The starting design is a 113-residue nanobody (VHH) that sits mainly against the β-strands of its target, a Helicobacter antitoxin of the YwqK family.

Target sequence: MFQRFFSILCIYTAFLYSSPTCTTIIDETTLQGTCKGILKHGKFIGYHKNGMLAWEVHFKNNILHGKFTHFYPNGNIYFTGFYKNGMLDGSFKQYNQYDEALHANFKKGVLHNWLYTLYDDKKLEALRYYYGKLILQKYLDQ

Starting design: DVQLVESGGGLVQPGGSLRLSCAASESTFSYYFMAWYRQGPGEQRELVAVIMFFGNANYADSVKGRFTISRDNAKNMVYLLMSNLRPEDTAVYYCNRLSRRPWGQGTQVTVSS

The predicted pose of the binder on its target:
């Protein structure tokens, strides 16, 4: 079983050397934001090597809570969604540079309700989940 | 264009195991969802397993507990470890981004004595 990227360990390493700047690492990118005491709280932002925005995430007392967005180096959204108390919850959207998109819904960390795949804004496939269980797969094309 | 190349299929006896691999030909994209599909003779292509960017996975009921999807984001690789294979698992297996066409050539898995 794989450990999640957002483990508590990174939070505790920042504690002993605290400064006005509060940091974390996501996917080899350093994000900076604010601390509420020793706890990460509010928006954290990180950048690509070219200086363009790479990550925006939100924490509530060290726990991912609220909107998150990852960007391509050209500034377009790669994926965006919501965390609630450290678990994916709410709508999720992913895009690529080939006019493909995915719209999904999460509840308490698992896929729940509809997931759609899209090309050029037209839905191609629908998947229906019930708390992580795939209950329907349907092609919507033509 | 990103190309996804499937490999690792073959002939195996019931109860056997195979590990399928999926390689991206271009590494500029890390897709949040990656998936394995399969298509048996005369059937529609069905979703088998999905893995998310941070490693969470979902499975079709028919394979849950027997198949394991995994990913290596650094290598742009996705794997499907298939255990306790059954004749009904015989199909061409396809890897894709959960969001689209076109499909690759796939890799044939045949479960037969």

Residues are numbered sequentially along each chain, not by an antibody scheme. Nothing here is measured: all structures and effects on binding are computed.

In the binder's CDR1, S30 and Y31 make backbone hydrogen bonds with target Y78, while Y32 and F33 cover a hydrophobic patch that includes target F79, F92, L102 and F106. In CDR2, M52 also meets target F106, and in CDR3, R97 forms a salt bridge with target E100. Each trial modifies the parent sequence, meaning the best design so far.

## Trial 1: R97K

R97K changes the binder's salt-bridge partner for target E100. If tested, it should come out about level with the parent sequence, which stays in place. Lysine keeps the salt bridge, suggesting that either positive group serves here.

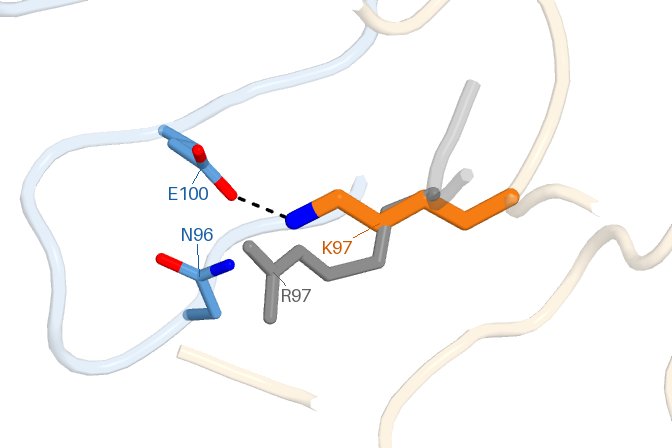
R97K beside target N96 and E100, with the old side chain gray, the new one orange and target residues blue. Throughout, dashed lines are the polar contacts of just the one model drawn; the description keeps to bonds found in a majority of the models.

## Trial 2: Y31P and Y32R

Y31P replaces a tyrosine touching target Y78 and N96, and Y32R one touching target F79, L88, F92 and Q94. Introducing both decreases predicted affinity, and neither is kept. The variant cannot be placed reliably on the target. Proline may distort CDR1, or arginine may bring charge into a hydrophobic patch.

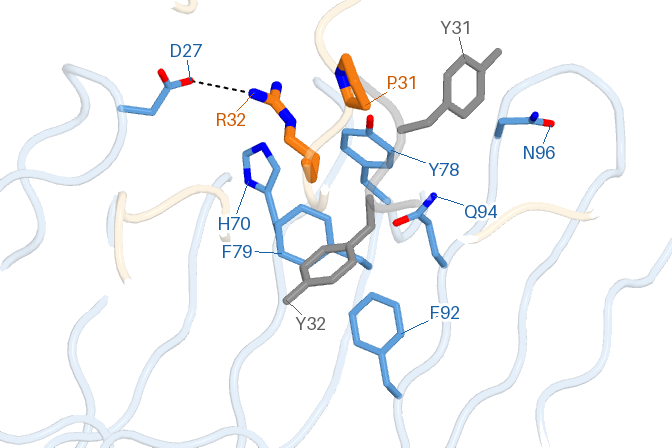
Y31P and Y32R near target Y78, F79, F92 and N96.

## Trial 3: N56W and N58S

These substitutions alter CDR2, where N56 has no consistent partner and N58 only grazes target L111. Engineered into the parent sequence, they are predicted to tighten binding, and both are carried forward.

W56 lies against target V110, L111 and G132, and S58 hydrogen-bonds to target Y129. The binder shifts, bonding its S99 to target E100 and releasing its S30 from target Y78. Burial of nonpolar surface by tryptophan plausibly helps, though neither substitution is tried alone.

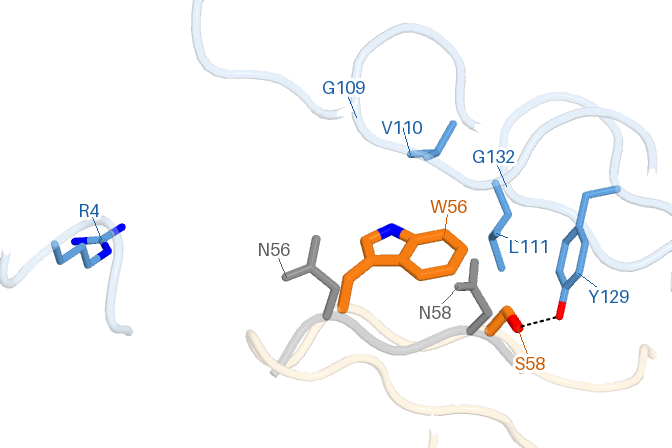
N56W and N58S with target V110, L111, Y129 and G132.

## Trial 4: F54D

F54D puts an acid in place of a CDR2 ring that now just brushes target Y83. If tested, it should come out far ahead of the parent sequence, and it is adopted.

D54 has no stable partner, so its own contacts do not explain the gain. The binder moves again: framework R45 and L47 gain backbone hydrogen bonds with target Q137, and its S30 bonds to target Q94, while its S99 leaves target E100. Replacing a poorly buried ring may permit better seating.

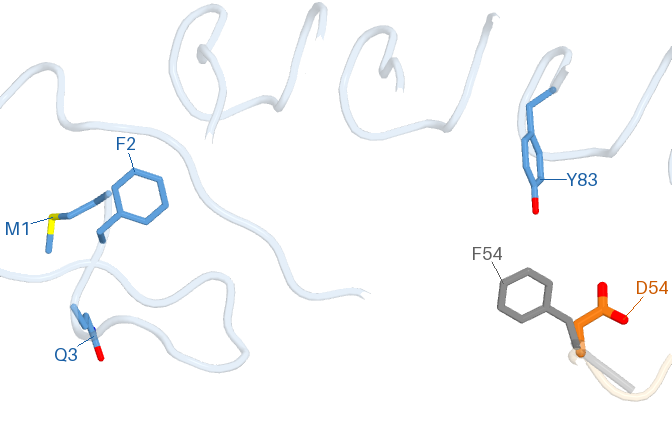
F54D with target M1, F2, Q3 and Y83.

## Trial 5: F33K and S99D

F33K replaces the ring nestled among target F92, L102, L111 and L115, and S99D a serine at the edge of target E100. Introducing them sharply decreases predicted affinity, so both are dropped. No dependable binding geometry emerges. Burying lysine among hydrophobic residues is probably costly, and aspartate may repel the target glutamate.

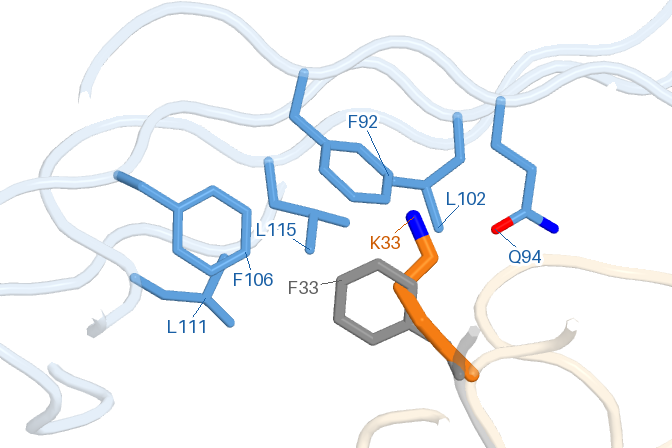
F33K laid onto the earlier design's pose, among target F92, L102, L111 and L115.

## Trial 6: Y32R and S58A

Y32R removes a tyrosine that now hydrogen-bonds to target H70 and rests against target Y78, F79, F92 and Q94. S58A trims a serine lightly touching target Y129 and G132. Together they are expected to loosen binding greatly and are not retained. The modelled placement is uncertain. Both variants containing R32 fare poorly, which casts suspicion on charge here without isolating it.

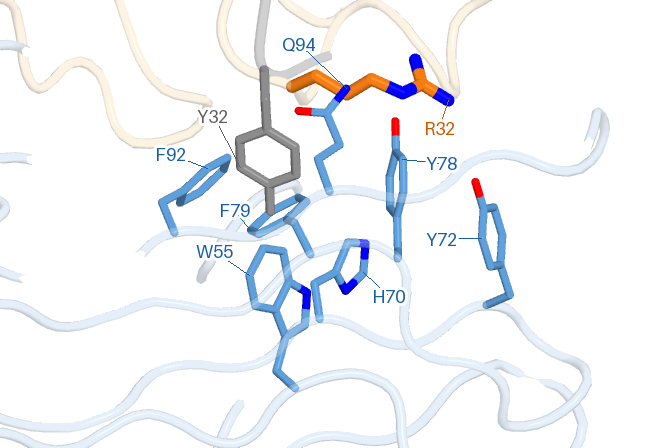
Y32R with target H70, Y78, F79, F92 and Q94.

## Trial 7: F53S

F53S removes a CDR2 ring in marginal contact with target Y83 and L88. If tested, it should fall far behind the parent sequence, which stands. Serine finds no lasting partner, and the binder shifts, separating its Y32 from target F79 and F92 and its S30 from target Q94. The ring may therefore support CDR1 indirectly.

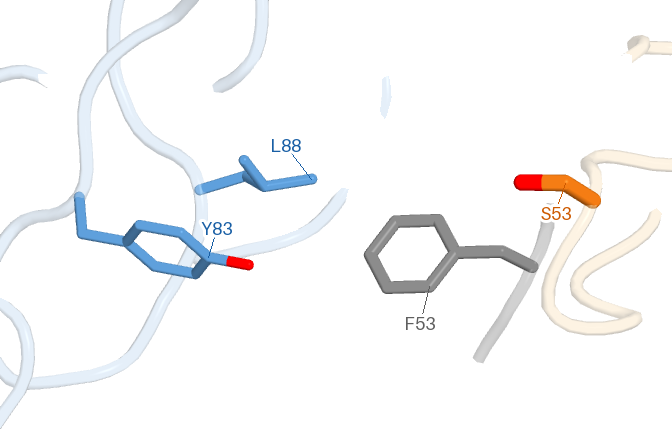
F53S beside target Y83 and L88.

## Trial 8: F33L and L98R

F33L shrinks the residue in the target's hydrophobic patch around F92 and L102, while L98R replaces a leucine that also contacts target L102. Introducing the pair greatly lowers modelled affinity, and it is discarded. With no trustworthy pose, new contacts cannot be assigned. Leucine may underfill the space left by the ring, or arginine may suit the nonpolar surface poorly.

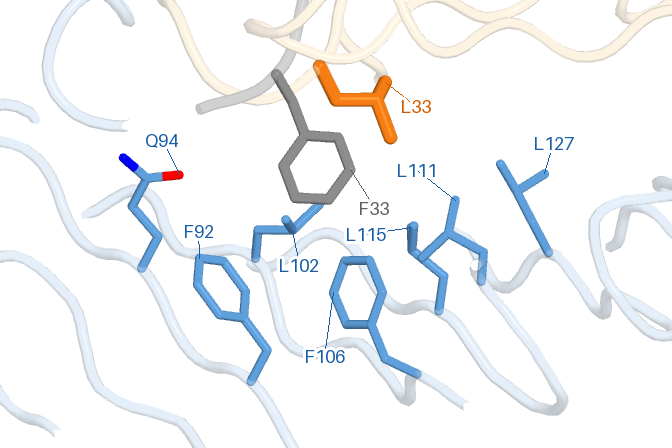
F33L among target F92, L102, F106, L111 and L115.

## Trial 9: Y32I and R100S

Y32I replaces the tyrosine spanning target H70, Y78, F79, F92 and Q94, and R100S shortens a side chain lying on target Y119 and L124. Built into the parent sequence, they tighten predicted binding, and both are kept.

I32 holds on to target F79 and F92, while S100 makes only glancing contacts. Hydrogen bonds involving backbone form from binder S30, S58 and R101 to target Y78, G132 and E100, respectively. Position 32 apparently needs hydrophobicity more than aromaticity, although the gain belongs to the pair.

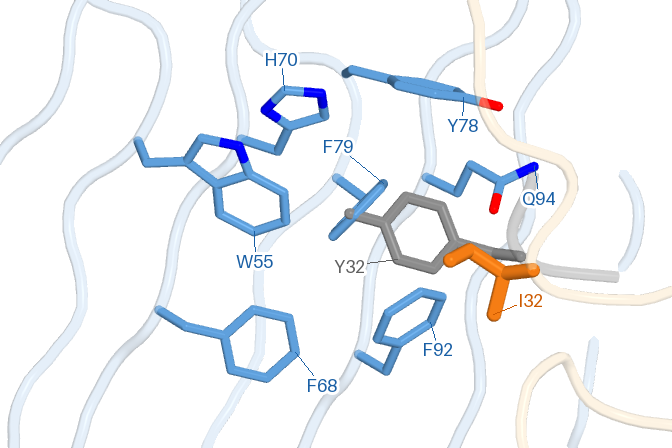
Y32I with target H70, Y78, F79 and F92.

## Trial 10: S30R

S30R lengthens the residue that has a backbone hydrogen bond with target Y78. In a test, it should roughly match the parent sequence, so serine stays. Arginine gains a salt bridge with target D27, but binder I32 loses target F79 and F92, and binder F33 loses target L111. The gains and losses seem to cancel.

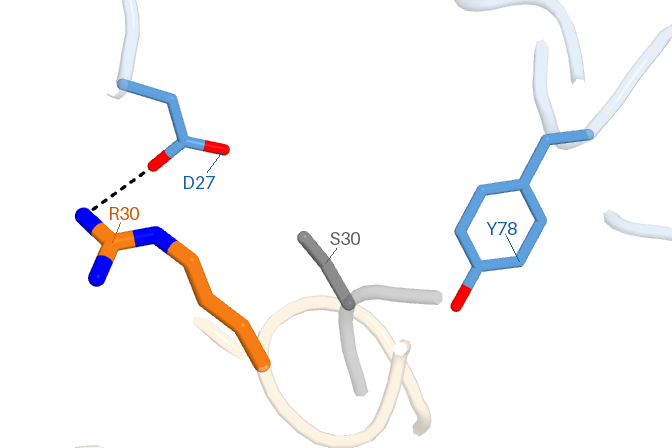
S30R beside target D27 and Y78.

## Trial 11: S100P

S100P changes a CDR3 serine that skims target E100, L118, Y119 and L124. Introducing it increases predicted affinity, and it joins the parent sequence. Proline fits against target E100, T117 and L124, while binder R101 exchanges its backbone hydrogen bond with target E100 for a salt bridge. Proline's restricted backbone may hold the loop in a favorable shape.

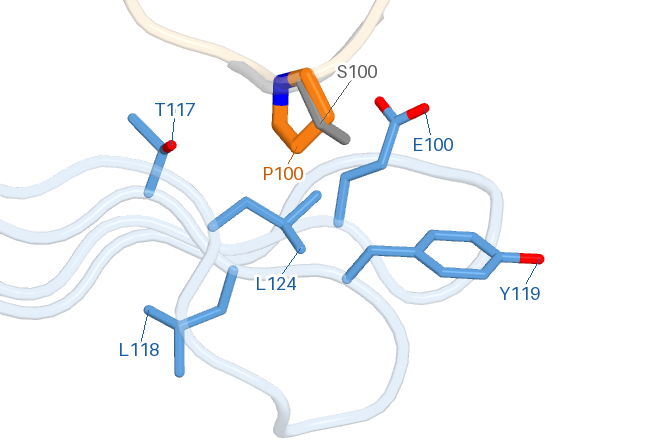
S100P with target E100, T117, Y119 and L124.

## Trial 12: P100M and R101Y

P100M replaces the proline against target E100, T117 and L124, and R101Y the arginine paired with target E100. Engineered together, they are predicted to loosen binding substantially and are set aside.

M100 contacts target N96, E100 and A101, and Y101 offers a backbone hydrogen bond in place of the salt bridge. Binder S99 loses its bonds to target N96 and E100. Lost rigidity and lost charge could both contribute.

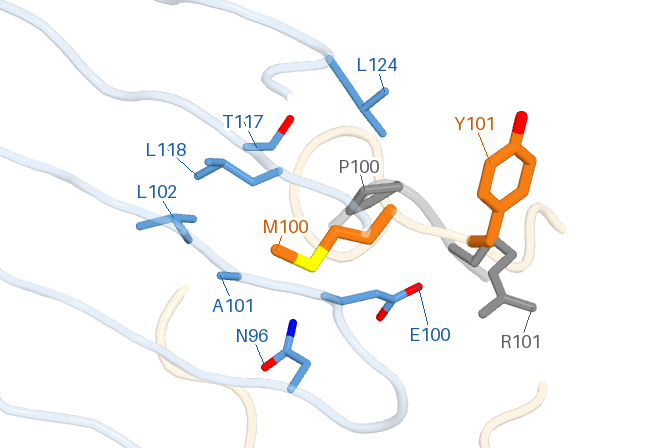
P100M and R101Y near target N96, E100, A101 and T117.

## Trial 13: S99R

S99R replaces the serine that hydrogen-bonds to target N96 and E100. If tested, it should trail the parent sequence by a wide margin, and it is not adopted. Arginine forms a salt bridge with target E100, but the serine's bonds disappear, as do contacts from binder F33 to target F106 and binder R45 to target Q137. Its bulk probably disturbs the wider fit despite the complementary charge.

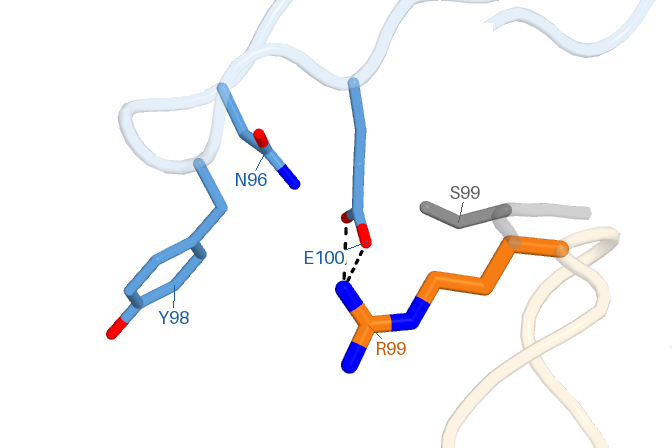
S99R with target N96, Y98 and E100.

## Trial 14: S58M and R97Y

S58M removes a hydroxyl bonded to the backbone of target G132, and R97Y an arginine now resting on target N96. Introducing both markedly decreases computed affinity, so the parent sequence is unchanged. The variant has no well-defined placement. A lost hydrogen bond or crowding at either site could be responsible.

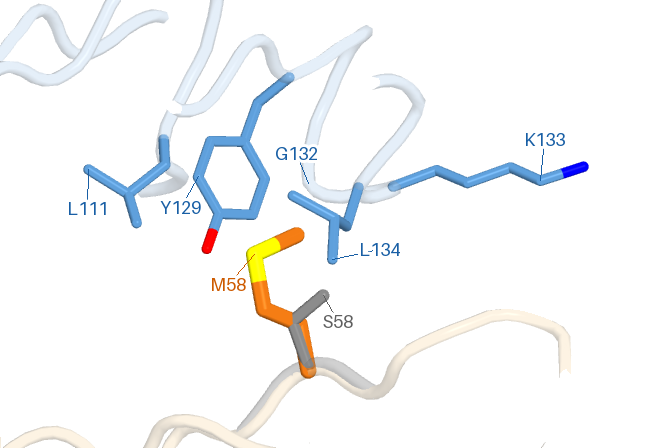
S58M laid onto the earlier design's pose, near target Y129, G132 and K133.

## Trial 15: R97K

R97K recurs, this time with the arginine lying against target N96. Engineered into the parent sequence, it is expected to preserve binding at about the same level, and arginine is retained. Lysine only brushes target N96 and E100, suggesting that arginine's particular contact contributes little.

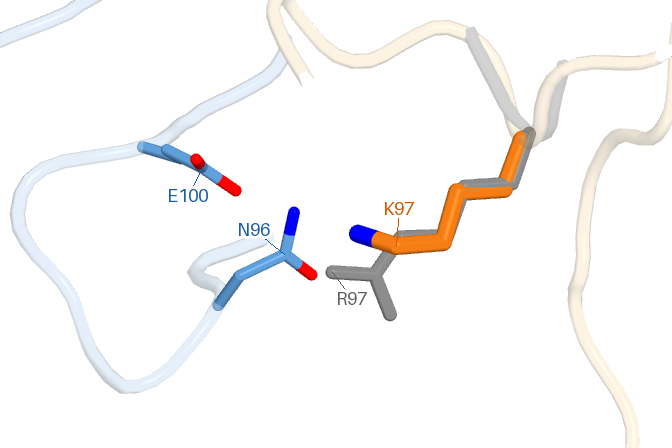
R97K beside target N96 and E100.

## Trial 16: F53E and P100F

F53E replaces a ring that now lacks a persistent target contact, and P100F the proline against target E100, T117 and L124. If tested, the pair should come out far behind the parent sequence, and neither is kept.

E53 finds no regular partner, while F100 meets target E100, A101 and T117. Binder R45 and L47 lose their backbone bonds with target Q137. Losing either the support of F53 or the constraint of proline may unsettle the interface.

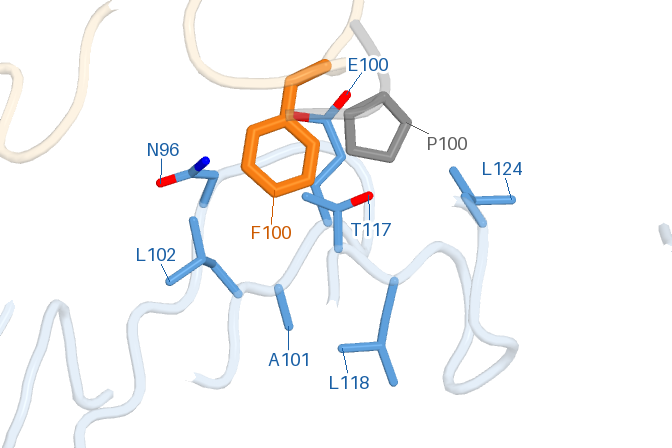
P100F with target E100, A101, T117 and L124.

## Trial 17: S99D

S99D, now alone, puts an acid in place of the serine bonded to target N96 and E100. Introducing it decreases predicted affinity, so serine remains. Aspartate makes no sustained contact, and binder P100 parts from target E100, consistent with repulsion between the two carboxylates.

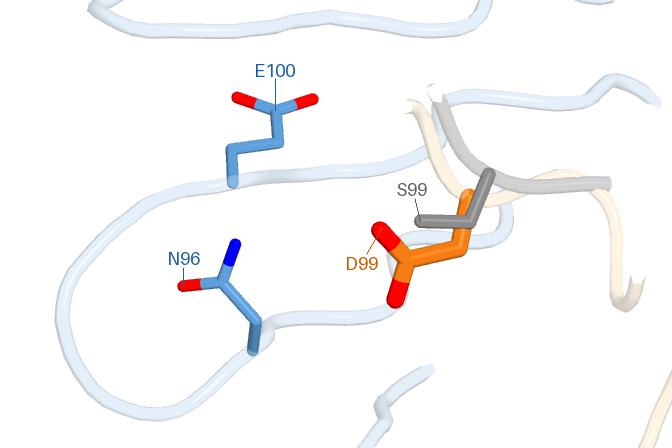
S99D beside target N96 and E100.

## The resulting design and the target's preferences

The best design overall carries Y32I, F54D, N56W, N58S and R100P, the last reached by way of serine. It is predicted to bind far better than the starting design, and its interface is modelled with confidence.

Final sequence: DVQLVESGGGLVQPGGSLRLSCAASESTFSYIFMAWYRQGPGEQRELVAVIMFDGWASYADSVKGRFTISRDNAKNMVYLLMSNLRPEDTAVYYCNRLSPRPWGQGTQVTVSS

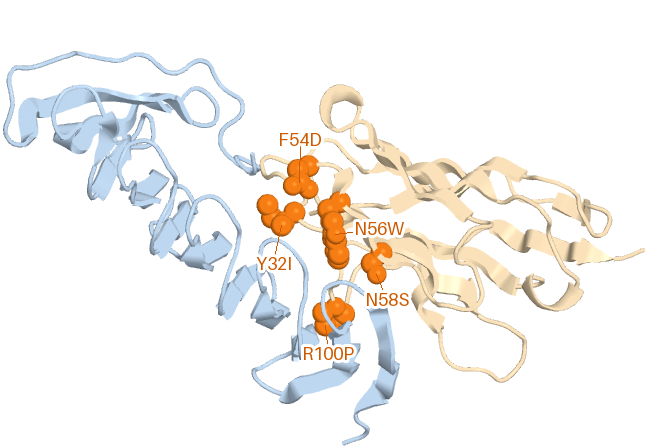
The whole final complex, with the target pale blue, the binder pale orange and side chains that differ from the start as orange spheres.

The predictions favor hydrophobic coverage of the target's strands: binder I32 on target F79 and F92, binder F33 among target F92, L102, F106 and L111, and binder L98 on target L102 and L115. In CDR2, M52 and the large ring of W56 extend this coverage over target F106, V110 and L111, while the small S58 bonds to target G132. Phenylalanine is favored at binder position 53 and aspartate over phenylalanine at 54, although neither has a firm target contact.

In CDR3, the predictions favor a small hydrogen-bonding serine at 99, proline at 100 and arginine at 101, gathered around target E100, with either arginine or lysine at 97. The framework also carries part of the interface, through a hydrogen bond from Y37 to target E125 and backbone bonds from R45 and L47 to target Q137.

The clearest substitutions to avoid in the binder are serine at 53 and arginine or aspartate at 99. Charge at 32, 33 or 98 and bulky replacements for P100 also appear unfavorable, though that evidence comes only from paired substitutions. A new salt bridge brings no predicted benefit where it comes at the expense of the existing hydrophobic fit.